Engineer: The target is the NIF system FeS cluster assembly NifU N-terminal domain-containing protein: MRYSPTLIDHFLNPRNAGLMREPDGVGEDEYAGCGDLARFFLRVREGRAIEVRFQTYGCGPTIAAASVASEIMAGRAVEDLAHVKAEAIERALDGLPDDRKHAADVVAGALRAAARHCLSRRGRDV

The starting minibinder is: RRKSKILEKIRRKFKKKKPRVVKKNPNGKIYAFEDGGDEKFVILTKEDVERINDPIYAALWNLV

Analyst: Every structure and outcome here comes from computational prediction, not from laboratory measurement.

Engineer: Binder L7, in helix 1, grazes target R39 and Q55. Binder K40, in strand 3, forms a salt bridge with target D36, hydrogen-bonds to the C34 backbone and lies against Y57 and G58. Is the L7A, K40Q variant a stronger binder?

Analyst: No, it's predicted to be far weaker. A7 has no lasting contact. Q40 keeps target Y57 and G58 and bonds to the C59 backbone, but loses C34 and D36. The missing charge pair probably matters, though L7A may contribute.

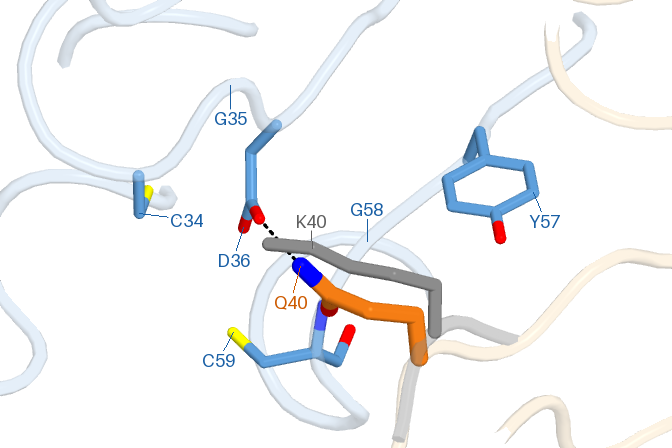
K40Q near target C34, D36 and C59, with the old side chain gray, the new one orange and target residues blue. The close-ups each come from a single predicted structure, whose polar contacts are dashed; some don't hold up in repeat predictions, and the text doesn't count them.

Engineer: In binder strand 2, F33 brushes target Y57, while D35 leans on it and hydrogen-bonds to it. How does the F33D, D35R variant bind compared with the start?

Analyst: Much more weakly, by prediction. D33 takes over the hydrogen bond, but R35 finds no stable partner, and several contacts with target L12 disappear. The binder's sheet may sit differently.

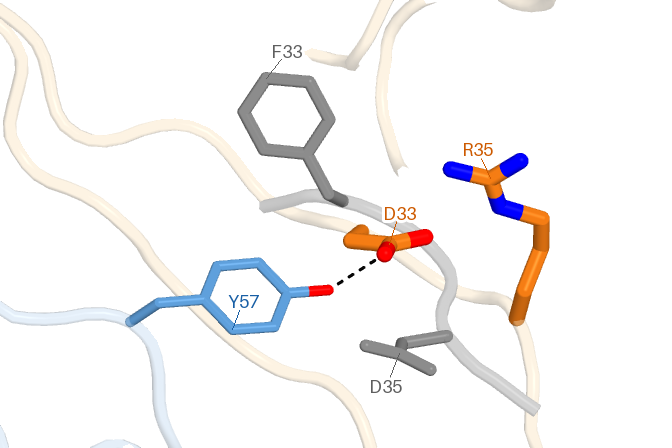
F33D and D35R beside target Y57.

Engineer: Binder K23, in strand 1, hydrogen-bonds to target N13 and the L12 backbone. Binder V42, in strand 3, rests against target Y57. Is the effect of K23P with V42L on affinity positive, negative or null?

Analyst: Strongly negative in the prediction. P23 loses those bonds, and L42 only skims target T56. Proline lacks a backbone NH and may distort the strand, but neither mutation is isolated.

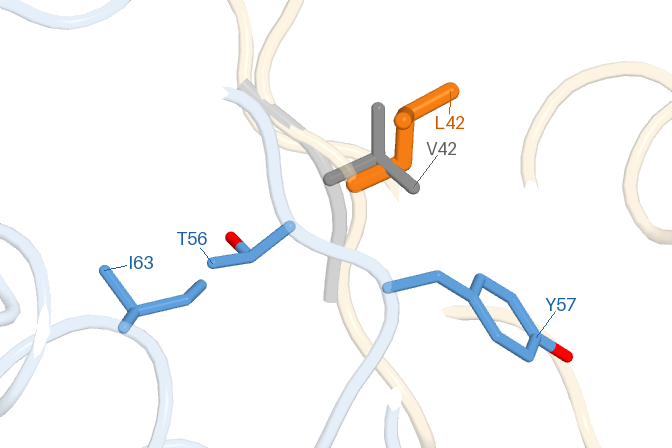
V42L with target T56, Y57 and I63.

Engineer: Binder K9, in helix 1, touches target Y57. Binder R51, in helix 2, sits near the similarly charged target R21. K9R with R51V: good idea or bad idea for binding?

Analyst: Good idea: predicted affinity rises, making this the best design so far. R9 keeps target Y57, adds L37 and forms a salt bridge with E30. V51 nestles against target L19 and R21. Both the new charge pair and the relief of repulsion could help.

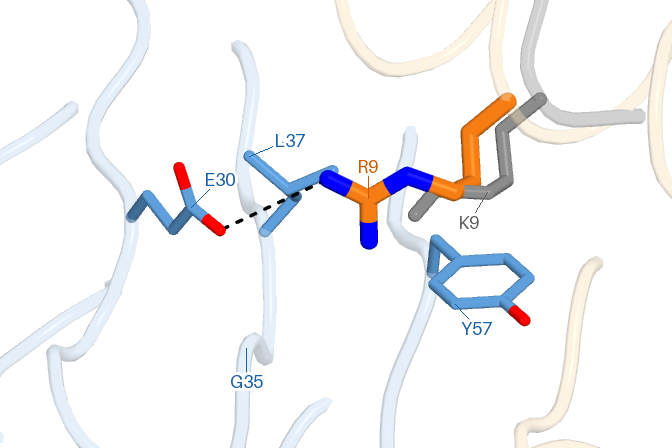
K9R among target E30, G35, L37 and Y57.

Engineer: On that background, binder N25, in strand 1, hydrogen-bonds to the target's L12 backbone, and binder F33 still brushes target Y57. What do N25Q and F33L do to the strength of the complex?

Analyst: They're predicted to weaken it. Q25 loses the bond and only grazes target L12, N13 and P14, while L33 remains a marginal contact. Glutamine may be too long to position its amide there.

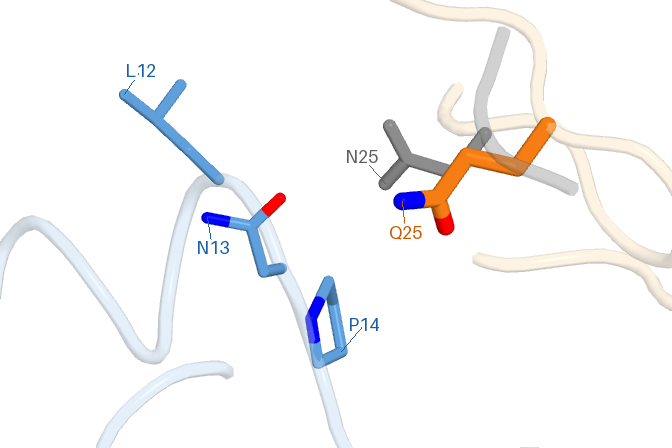
N25Q beside target L12, N13 and P14.

Engineer: Binder R9 pairs with target E30, and binder K40 with target D36. Do R9Y and K40E weaken binding?

Analyst: Yes, predicted binding falls sharply. Y9 keeps target L37 and Y57 but offers E30 only a hydrogen bond. E40 retains just target Y57. Both salt bridges are gone, and a carboxylate near target D36 is probably repelled.

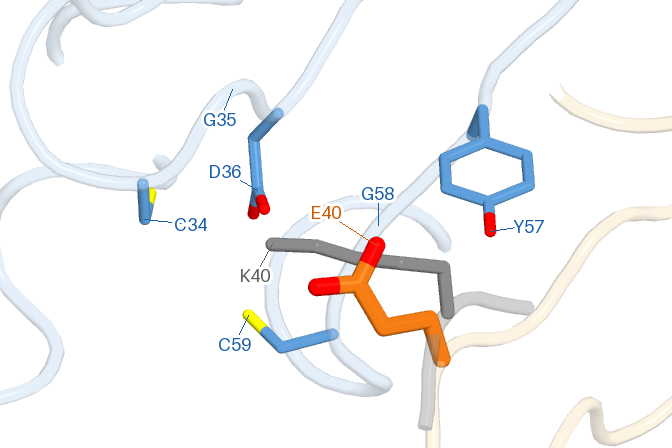
K40E with target C34, D36, Y57 and G58.

Engineer: Binder L7 lightly touches target R39 and Q55, while binder R9 engages target E30, L37 and Y57. Is the L7A, R9G variant a stronger binder?

Analyst: No, it's computed to be far weaker. A7 makes no steady contact, and G9 hardly reaches target Y57. Glycine removes the salt bridge and may also loosen helix 1, though alanine's share is unknown.

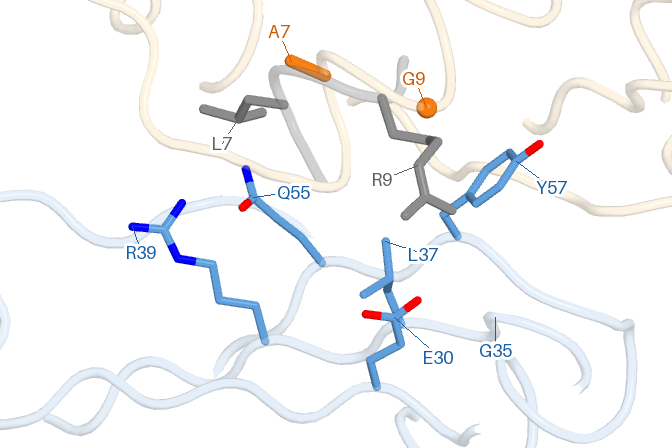
R9G and L7A with target E30, L37, R39, Q55 and Y57.

Engineer: Binder K5, in helix 1, pairs with target E30, touches L37 and makes a backbone hydrogen bond with E28. Binder I30, in strand 2, lies against target L12 and P14. How does the K5R, I30E variant compare with the best design so far?

Analyst: It's expected to bind much more weakly, and its placement is too uncertain to assign contacts. A plausible cause is glutamate bringing a charge onto a nonpolar patch.

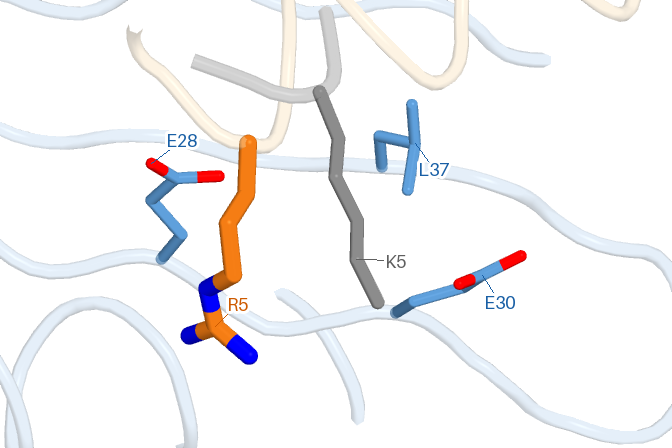
K5R with target E28, E30 and L37.

Engineer: Binder F41, in strand 3, fits against target F11, C59, G60 and I63, and their backbones bond at G58. Binder D48, in helix 2, touches target G18 and L19 and bonds to the L19 backbone. Is the effect of F41I with D48A positive, negative or null?

Analyst: Negative, with a large predicted drop. I41 loses target C59 and G60, and A48 merely rests on target L19. Less complete packing and the missing hydrogen bond could both contribute.

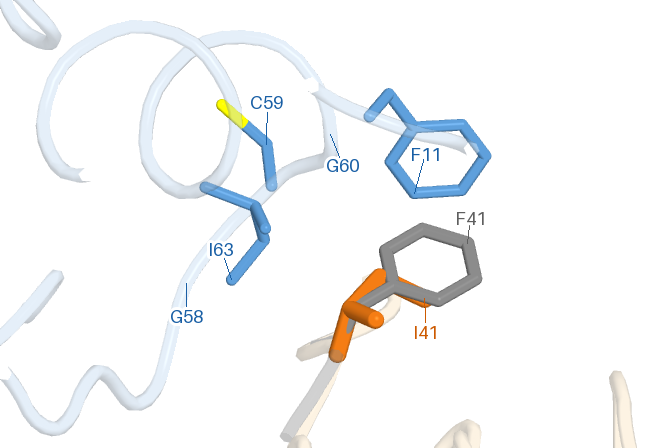
F41I among target F11, G58, C59, G60 and I63.

Engineer: Binder K3, in a loop, has no regular partner, and binder V42 rests against target Y57. K3L with V42T: good idea or bad idea?

Analyst: Good idea: modelled affinity rises, and both mutations join the best design so far. L3 still has no partner, but T42 hydrogen-bonds to the target's T56 backbone, and binder I10 and F33 settle against target Y57. Threonine keeps valine's strand-friendly branching while adding a hydroxyl, which may explain the gain, although K3L could contribute.

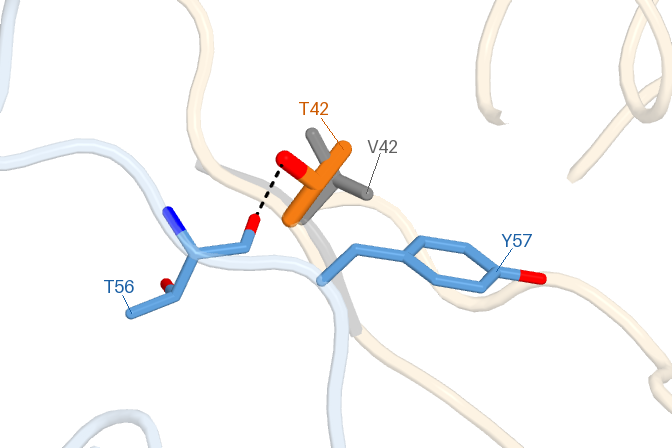
V42T beside target T56 and Y57.

Engineer: Binder L7 now grazes target Q55, and binder V51 contacts target L19 and R21. What do L7Q and V51E do to the strength of the complex?

Analyst: Nothing notable is predicted, so neither is kept. Q7 stays peripheral. E51 keeps target L19 and pairs with R21, but binder E47 loses its own bridge to that arginine, so the changes may cancel.

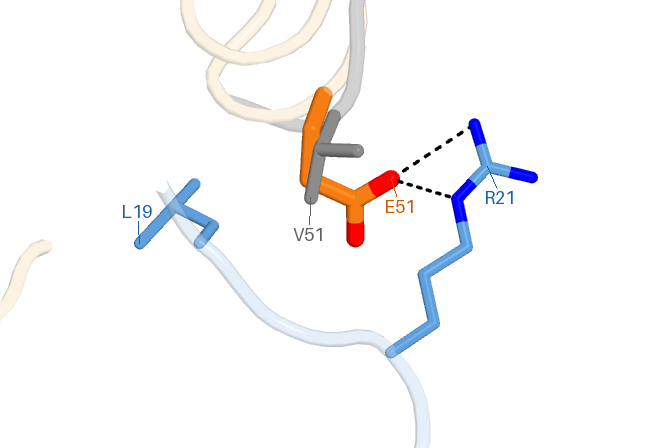
V51E beside target L19 and R21.

Engineer: Binder F41 sits among target F11, C59, G60 and I63, and binder T42 bonds to the target's T56 backbone. Do F41W and T42V weaken binding?

Analyst: Yes, according to the prediction. W41 loses target C59 and G60, while V42 trades the hydrogen bond for contact with target Y57. The larger ring may fit poorly, but undoing threonine could also account for the drop.

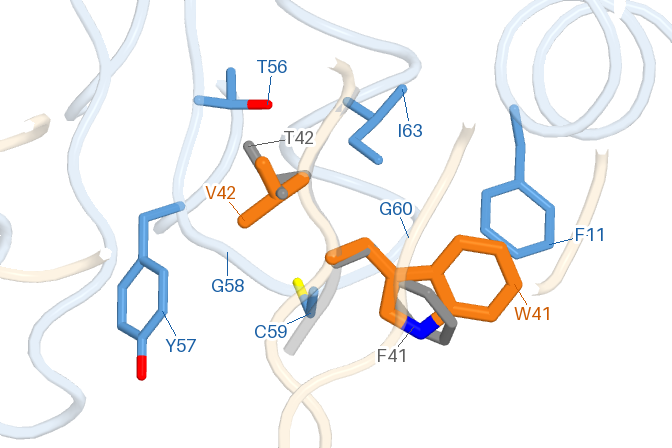
F41W and T42V with target F11, T56, Y57, C59, G60 and I63.

Engineer: In the binder's loops, S4 touches and hydrogen-bonds to target R39, and T45 skims target A17 and G18. Is the S4E, T45F variant a stronger binder?

Analyst: No, it's modelled as far weaker. E4 touches target R39 without the bond, F45 presses against target A17 and G18, and binder E47 loses its bridge to target R21. The bulky ring might displace helix 2, but the contacts don't clearly explain so large a loss.

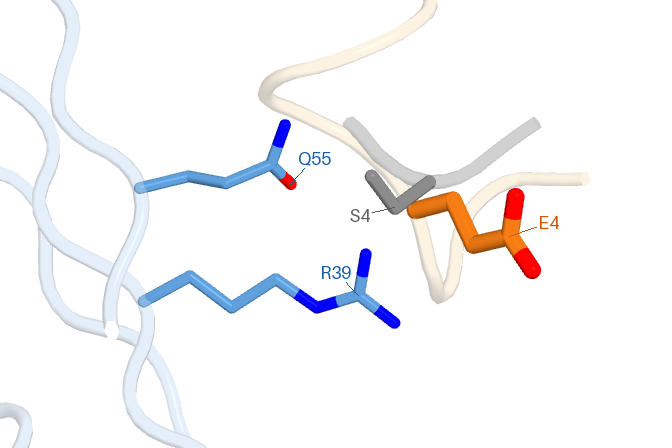
S4E near target R39 and Q55.

Engineer: Binder S4 bonds to target R39, while binder K5 pairs with target E30 and touches L37. Describe how the S4T, K5R variant binds compared with the best design so far.

Analyst: About equally well in the prediction, so it isn't adopted. T4 touches target R39 without bonding, and R5 switches its salt bridge to target E28. The serine's bond appears dispensable, and tolerance of K5R points to I30E as the likelier problem earlier.

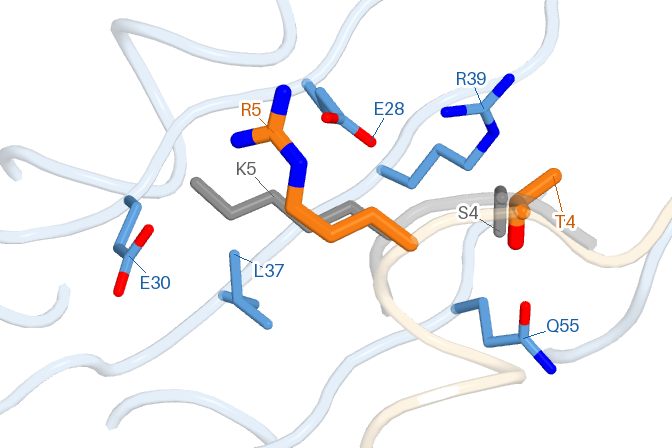
K5R and S4T with target E28, E30, L37 and R39.

Engineer: Alongside S4 and its bond to target R39, binder I6, in helix 1, contacts target L37, R39, Q55, T56 and Y57. Is the effect of S4T with I6V positive, negative or null?

Analyst: Null, as computed, and the best design so far stands. T4 still touches target R39, V6 keeps target L37, Q55 and T56, and binder K13 reaches target Y57. A smaller branched hydrophobe apparently suffices.

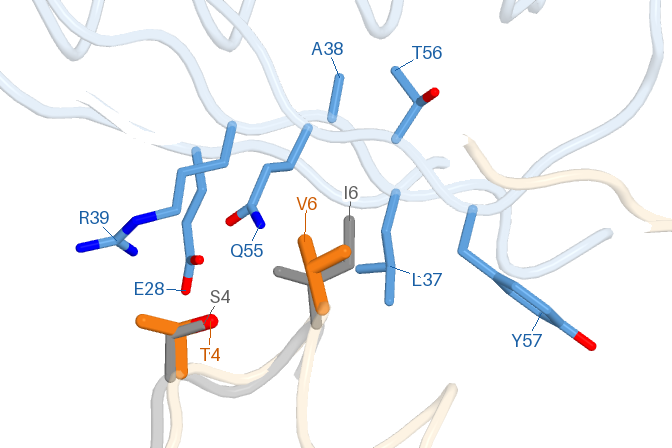
I6V and S4T with target L37, R39, Q55, T56 and Y57.

Engineer: Binder K5 meets target E30 and L37, while binder I56, in helix 3, has no persistent target contact. K5R with I56V: good idea or bad idea?

Analyst: Neither, really. Predicted binding holds steady, and nothing carries forward. R5 bridges to both target E28 and E30 but leaves L37, and V56 stays unengaged. Either positive side chain seems to suit this acidic patch.

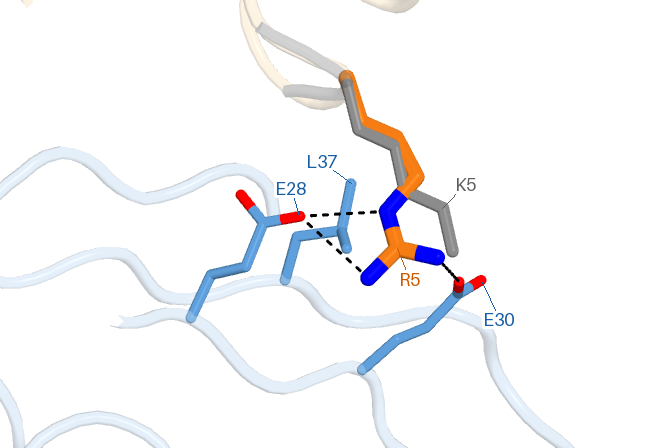
K5R near target E28, E30 and L37.

Engineer: Binder S4 bonds to target R39, and binder I6 spans target L37, R39 and Q55 through Y57. What do S4Q and I6N do to the strength of the complex?

Analyst: They greatly weaken it in the prediction. Both new residues only brush the old partners. Since losing the serine's bond is tolerated elsewhere, polar asparagine replacing a well-packed hydrophobe is the likelier cause.

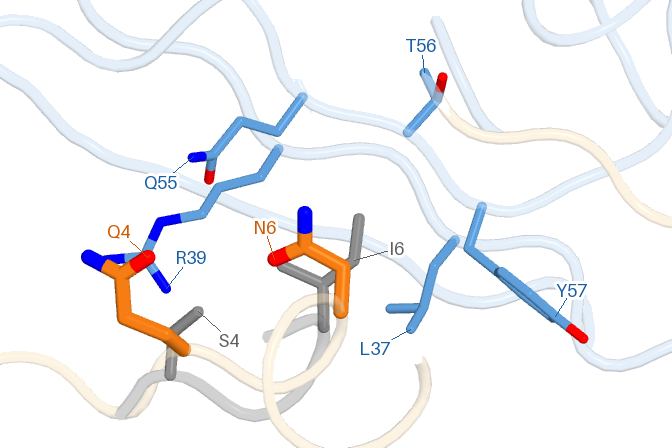
I6N and S4Q with target L37, R39, Q55, T56 and Y57.

Engineer: Binder F41 occupies the patch around target F11 and I63, and binder D48 bonds to the target's L19 backbone. Do F41K and D48E weaken binding?

Analyst: Yes, they're predicted to weaken it severely, and no reliable bound arrangement emerges. Burying lysine's charge is probably costly, and the longer glutamate might miss the backbone bond.

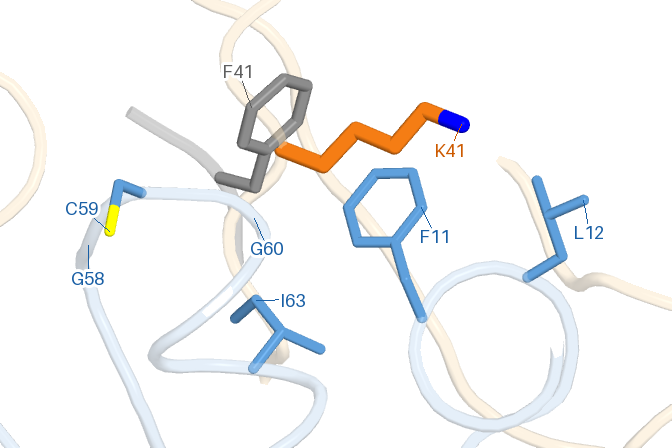
F41K, with the variant laid onto the earlier design's pose, near target F11, C59, G60 and I63.

Engineer: Binder F41 contacts target F11, C59, G60 and I63. Further along strand 3, binder I43 meets target P14, A17 and F54. Is the F41Y, I43T variant a stronger binder?

Analyst: No, it's expected to be far weaker. Y41 loses target G60 and I63, T43 keeps the same neighbours, and helix 2 loses some contact with target L19 and R21. Added hydroxyls probably suit these nonpolar surfaces poorly, though their effects can't be separated.

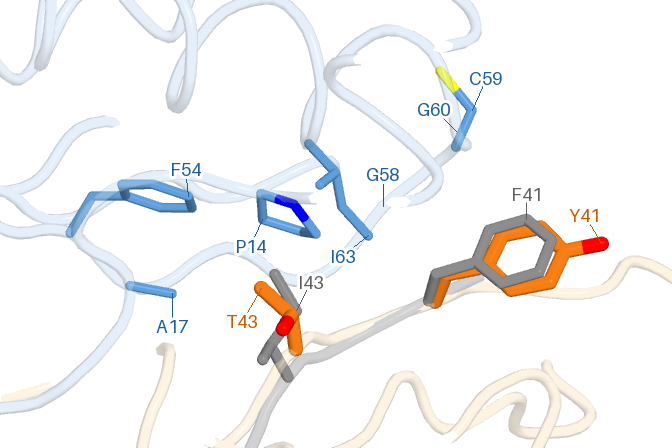
F41Y and I43T with target P14, A17, F54, C59, G60 and I63.

Engineer: Which design is best overall?

Analyst: The one carrying K3L, K9R, V42T and R51V, which has a confidently modelled interface and is predicted to bind better than the start: RRLSKILERIRRKFKKKKPRVVKKNPNGKIYAFEDGGDEKFTILTKEDVEVINDPIYAALWNLV

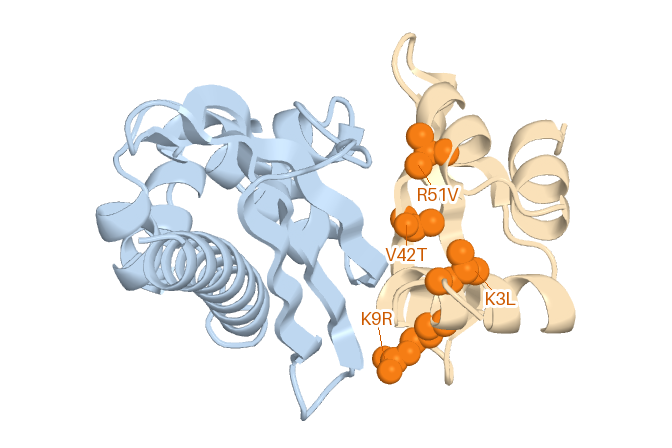
The whole final complex, with the target pale blue, the binder pale orange and side chains that differ from the start as orange spheres.

Engineer: What does this target want from a binder?

Analyst: The mutations come in pairs, so individual preferences are inferences. In binder strand 3, the predictions favor lysine at 40 for target D36, phenylalanine at 41 for the patch around target F11 and I63, threonine at 42 for the target's T56 backbone, and isoleucine at 43 for target P14, A17 and F54.

In helix 1, they favor positive side chains at 5 and 9 facing target E28 and E30, with isoleucine or valine at 6 against target L37. Binder K23, N25 and a nonpolar residue at 30 hold the region around target L12, while binder F33 and D35 meet target Y57. In helix 2, aspartate at 48 suits the target's L19 backbone, and valine or glutamate at 51 suits target R21.

The predictions argue against putting like charges together, adding polarity at binder 6, 30, 41 or 43, resizing F41, and placing proline in strand 1 or glycine in helix 1.